Substitutions in a minibinder against a CdiI immunity protein domain

The target was a CdiI immunity protein domain-containing protein from Gammaproteobacteria.

Target sequence: MAFYILIDKVLETESEALYRFYDTAHPDEVGELRLDKTSETIEMTKPSREVFFNRAATKIARHFREGSLPDSTCWAS

Starting binder sequence: VSSLEERFFELLDRAVERARRERPGVDLQLGESTRSHRLPGGEIEFNVVLGVDGRYKLMHFKDHDGATTEDEILERIRRIIAS

This is the structural model for those sequences.
Amino acid sequence: MAFYILIDKVLETESEALYRFYDTAHPDEVGELRLDKTSETIEMTKPSREVFFNRAATKIARHFREGSLPDSTCWAS
Amino acid sequence: VSSLEERFFELLDRAVERARRERPGVDLQLGESTRSHRLPGGEIEFNVVLGVDGRYKLMHFKDHDGATTEDEILERIRRIIAS
């Protein structure tokens, strides 16, 4: 089974970034996450399935570590 | 699952247990999607989902040859609880 998570930036400030995410097989289950740049934590701010959150948040965490937060990205299994 | 991955998850379980004892009023749950990935350089990435009073948070670790300690994980959990 293949998973494909779309991840789109909602906003970014000097202290945080907000992203929407959803699995393409469940487009009505849109979650939101917030990256706190100071504490370097990512929190789910609009509920979705834990596995969708983990995949989206992992992708964003990798980008943040690399120094560049994208306007959009995806996670594909 | 490698011995380094098993080691990390044992340390994680111990750190979560210690955090629960420090903060008995906090509902602290290790997420089911918590997992590891081996990276090309031989490091291991750990993506830990932690539920704190029903709010899900991600802790991202990059383990260099088993260097991550239980105290480091616990300190990260403490910061997550406080955030």

All structures and effects on binding described here were computed, not measured.

(1) The first variant carried K62->I on the binder's fourth strand, where lysine had made no lasting contact with the target. It was a better predicted binder and became the parent. I62 packed against R65 on a target helix, probably helping by replacing a like charge with a nonpolar surface beside the arginine.

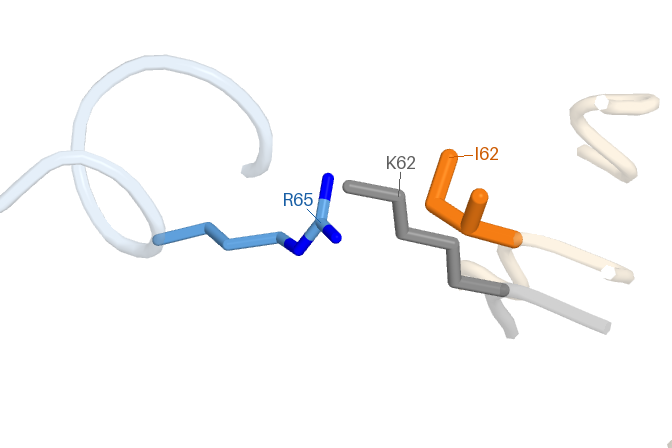
K62->I beside target R65, with the old side chain in gray, the new one in orange and the target in blue. The close-ups each come from a single predicted structure, whose polar contacts are dashed; some don't hold up in repeat predictions, and the text doesn't count them.

(2) L58->P replaced a fourth-strand leucine that shared a backbone hydrogen bond with target I42 and rested on target F53 and A57. The predicted loss was large, and no reliable binding mode emerged. Proline lacks an amide hydrogen and fits strands poorly, so it probably disrupted the pairing between the two backbones.

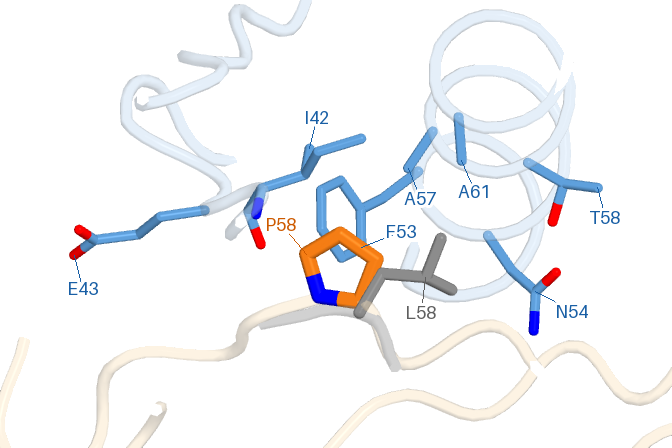
L58->P superimposed on the parent's pose, with target I42, F53 and A57.

(3) S83->Q altered the binder's last residue, a loop serine that only grazed target T41. Predicted binding was essentially unchanged, and serine was kept. Glutamine brushed target S39 and T41, apparently too lightly to matter. Binder S33 also lost its hydrogen bond to target N54, without evident cost.

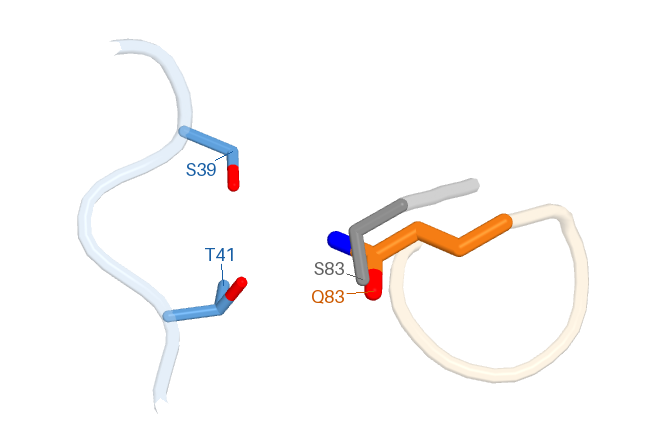
S83->Q near target S39 and T41.

(4) E45->T replaced a third-strand glutamate that formed a salt bridge with target R62. The modelled interface deteriorated sharply. Threonine found no stable partner, and binder S33 lost its contacts with target E50. A short, neutral side chain presumably could neither reach the arginine nor complement its charge.

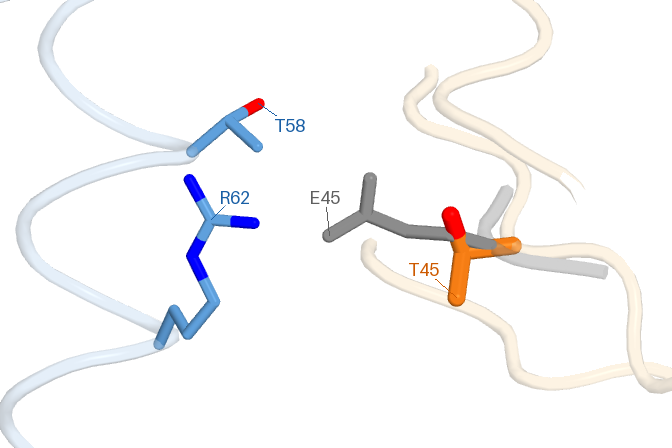
E45->T with target T58 and R62.

(5) V49->F enlarged a third-strand residue lying against target E50, F53 and N54. This brought a predicted gain and was carried forward. F49 contacted target F53, N54 and A57, and the binder shifted. Its E32 and S33 gave up hydrogen bonds to target E50, while its L39 and E45 met target R65, the latter through a salt bridge. The aromatic ring may have covered the helix more fully, although the repositioning could also have contributed.

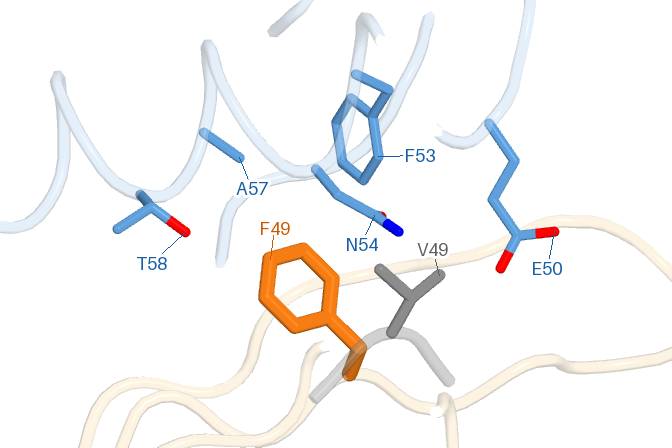
V49->F among target E50, F53, N54 and A57.

(6) E45->K reversed the charge of the glutamate, which in the new parent packed and paired with target R65. The variant was expected to be a much weaker binder and could not be placed reliably on the target. Repulsion from target R62 and R65 was a likely cause.

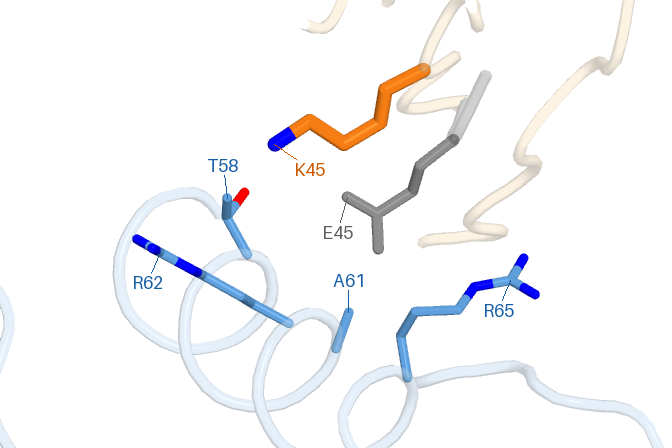
E45->K with target T58, A61, R62 and R65.

(7) H60->Y replaced a fourth-strand histidine that lay against target E40 and hydrogen-bonded to it through both backbone and side chain. The result was a poorer predicted binder. Tyrosine still bonded to target E40 and reached target A61, but the backbone pairing there disappeared. Despite new contacts elsewhere, binder F49 lost target A57 and binder L58 lost target A61, suggesting that the larger ring disturbed neighbouring packing.

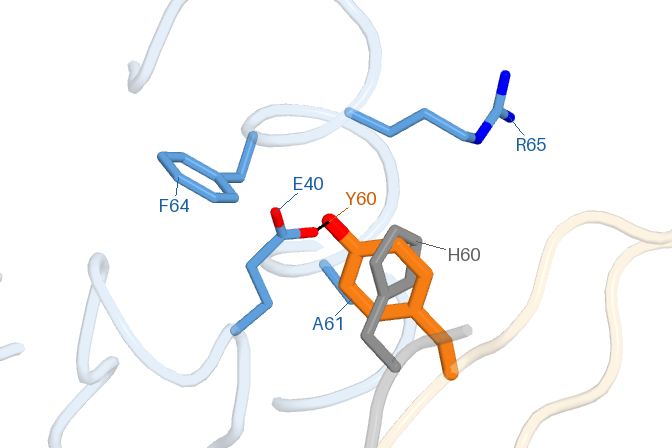
H60->Y among target E40, A61, F64 and R65.

(8) R55->L removed a fourth-strand arginine with no persistent target contact in the parent. A large predicted loss followed, with no trustworthy model of the complex. The parent's contacts did not explain this, although R55 had paired with target E43 in the starting design, so its charge may have mattered.

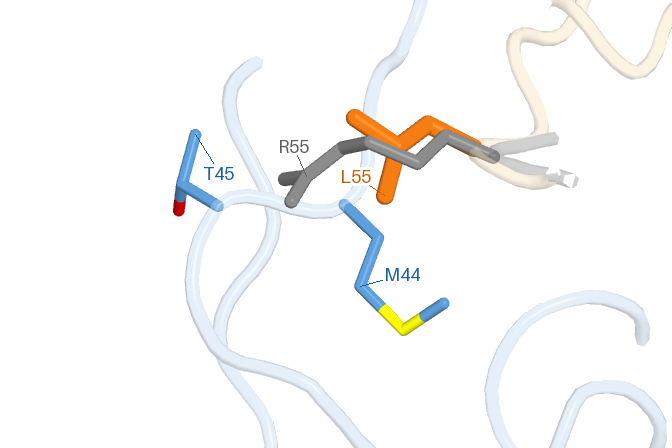
R55->L near target M44 and T45.

(9) L58->W put tryptophan in place of the leucine, which paired with the backbone of target I42 and now touched target A57 and A61. This was a far poorer predicted binder, and its placement was uncertain. The indole was probably too bulky for the space between the target's strand and helix.

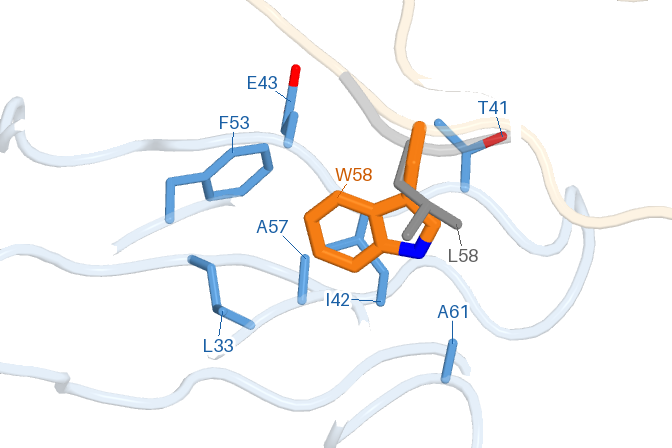
L58->W superimposed on the parent's pose, with target I42, F53, A57 and A61.

(10) K57->Q and I80->T were made together. K57, on the fourth strand, had packed and formed a salt bridge with target E43, while I80, on the second helix, had touched target T41. The modelled interface deteriorated greatly. Q57 still touched target E43 and hydrogen-bonded to target T41, which T80 also contacted. The salt bridge passed to binder R55, and binder L39 and E45 stopped packing against target R65. Either the lost charge or the greater polarity at position 80 could have been responsible.

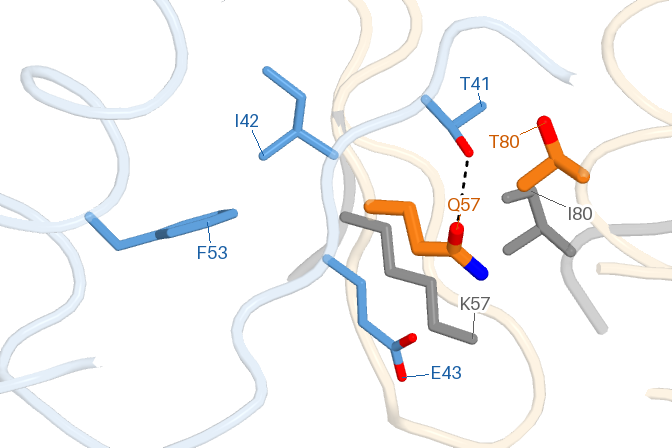
K57->Q and I80->T with target T41, I42 and E43.

(11) S33->L replaced a loop serine that touched and hydrogen-bonded to target N54. Much weaker binding was expected, and no dependable pose was found. Since variant 3 had lost that hydrogen bond harmlessly, leucine's nonpolar bulk beside a polar patch may have mattered more than the missing hydroxyl.

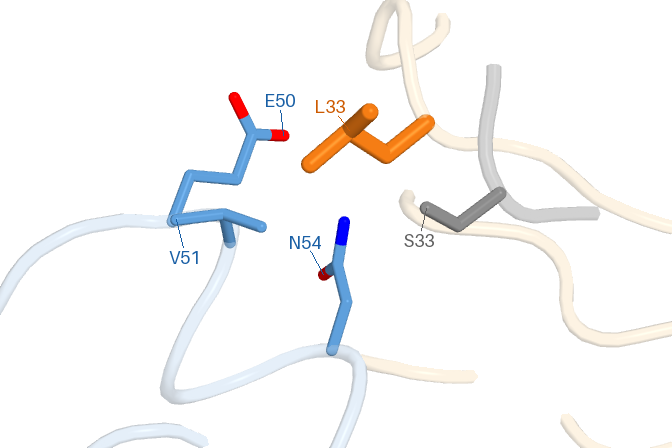
S33->L near target E50, V51 and N54.

(12) E45->H exchanged the glutamate paired with target R65 for histidine. The predicted loss was severe, leaving the binding mode unresolved. A mostly neutral imidazole was presumably a poor substitute for a carboxylate beside the target's arginines.

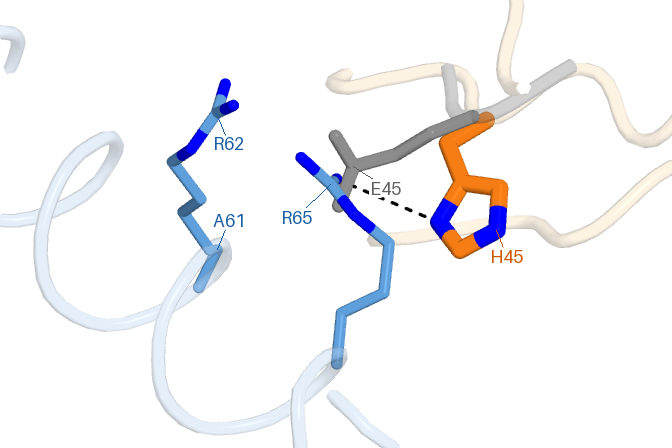
E45->H with target A61, R62 and R65.

(13) E45->D shortened the same partner of target R65 by one methylene while keeping its charge. The variant was a far poorer predicted binder. Aspartate retained both the packing and the salt bridge, so the contacts did not account for the result. Glutamate's longer reach may have allowed a more favourable geometry.

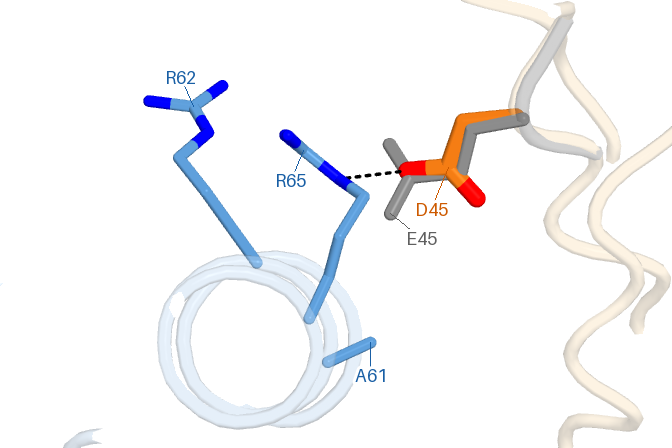
E45->D with target A61, R62 and R65.

(14) E45->W placed a large aromatic group where glutamate had engaged target R65. The modelled interface deteriorated markedly. Tryptophan lay across target A61, R62 and R65, and binder E43 took over the salt bridge to R65, but binder L39, F49 and L58 each lost packing. The added surface apparently could not replace a well-placed acid.

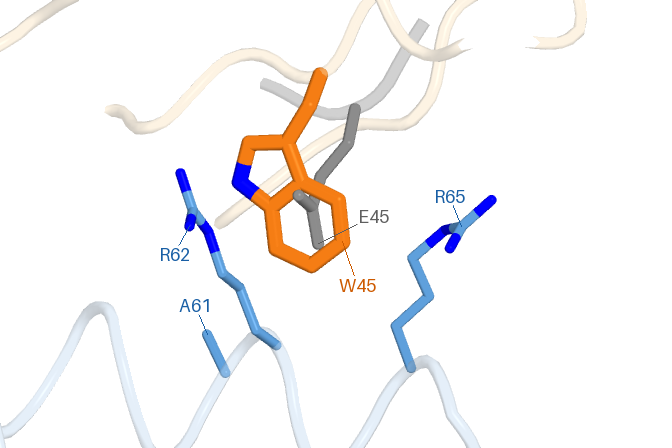
E45->W with target A61, R62 and R65.

(15) L58->A trimmed the leucine that bonded to the backbone of target I42 and packed against target A57 and A61. This gave a large predicted loss. Alanine kept the backbone bond but touched target F53 instead, and the binder shifted, losing packing at target N54 and R65. Taken with proline and tryptophan, this suggested that the site needed both a regular strand and a side chain of about leucine's size.

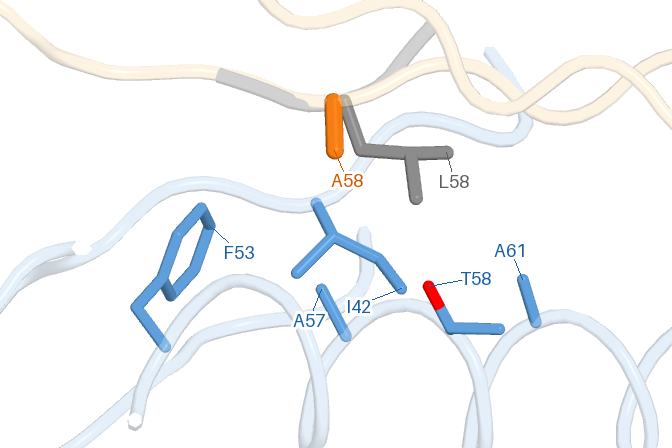
L58->A among target I42, F53, A57 and A61.

(16) H60->Q substituted glutamine for the histidine bonded to target E40. The variant was expected to be a stronger binder and became the parent. Q60 left target E40, packed against target A61 and hydrogen-bonded to target R65. Binder E45 gained a salt bridge to target R62, though some packing at target N54 and R65 was lost. A slim, flexible amide may have suited this helix better than either ring.

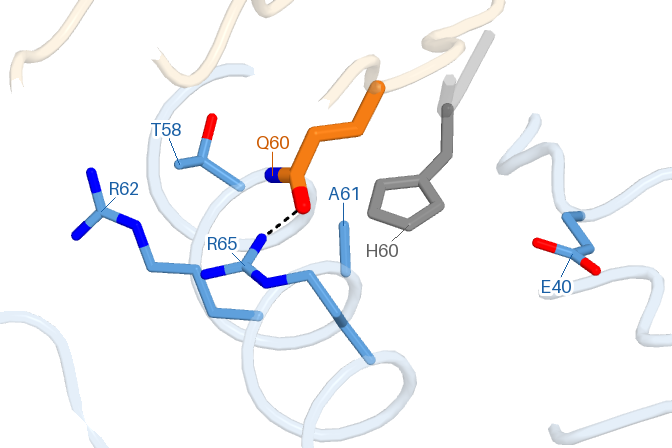
H60->Q with target E40, A61, R62 and R65.

(17) M59->I and I80->A changed a fourth-strand methionine that scarcely reached target T41 and a second-helix isoleucine that rested on it. The modelled interface improved, and both substitutions were kept. I59 and A80 both packed against target T41, now joined by binder K57, while binder R79 reached target S39. Isoleucine favours strands, and alanine may have let the helix approach more closely, but neither substitution was tested alone.

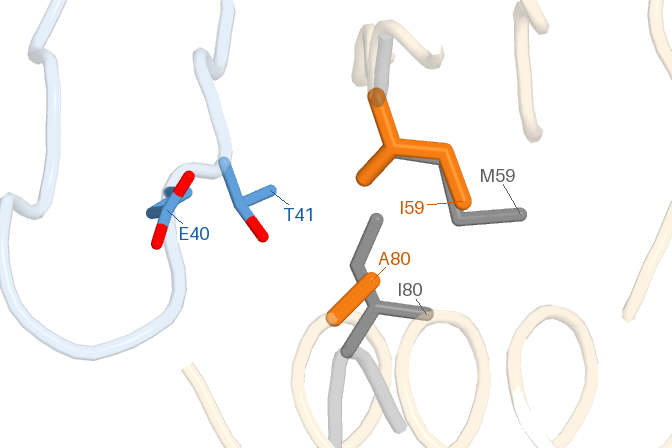
M59->I and I80->A beside target E40 and T41.

Variant 17 was the best overall and a far better predicted binder than the start, combining V49->F, M59->I, H60->Q, K62->I and I80->A.

Final binder sequence: VSSLEERFFELLDRAVERARRERPGVDLQLGESTRSHRLPGGEIEFNVFLGVDGRYKLIQFIDHDGATTEDEILERIRRAIAS

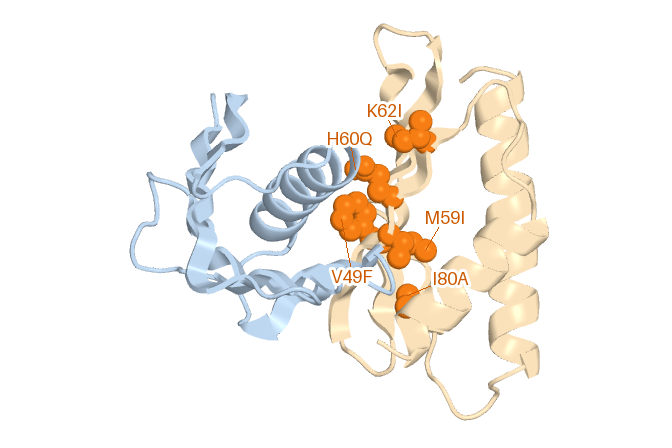
The final complex, with the target in pale blue, the binder in pale orange and side chains that differ from the start as orange spheres.

The predictions favoured a binder whose fourth strand paired with the target's, through backbone bonds from binder Y56 and L58 to target M44 and I42. Against the target helix, they preferred phenylalanine at binder position 49, leucine at 58 and a small polar serine at 33. The region around target R62 and R65 was best met by glutamate at 45, glutamine at 60 and nonpolar isoleucine at 62. Positive charges at 55 and 57 complemented target E43, while isoleucine at 59 and alanine at 80 together suited target T41. The models disfavoured every replacement tried for binder E45, even aspartate, along with proline or a large size change at 58, tyrosine at 60, leucine at 33 or 55, and glutamine at 57 combined with threonine at 80.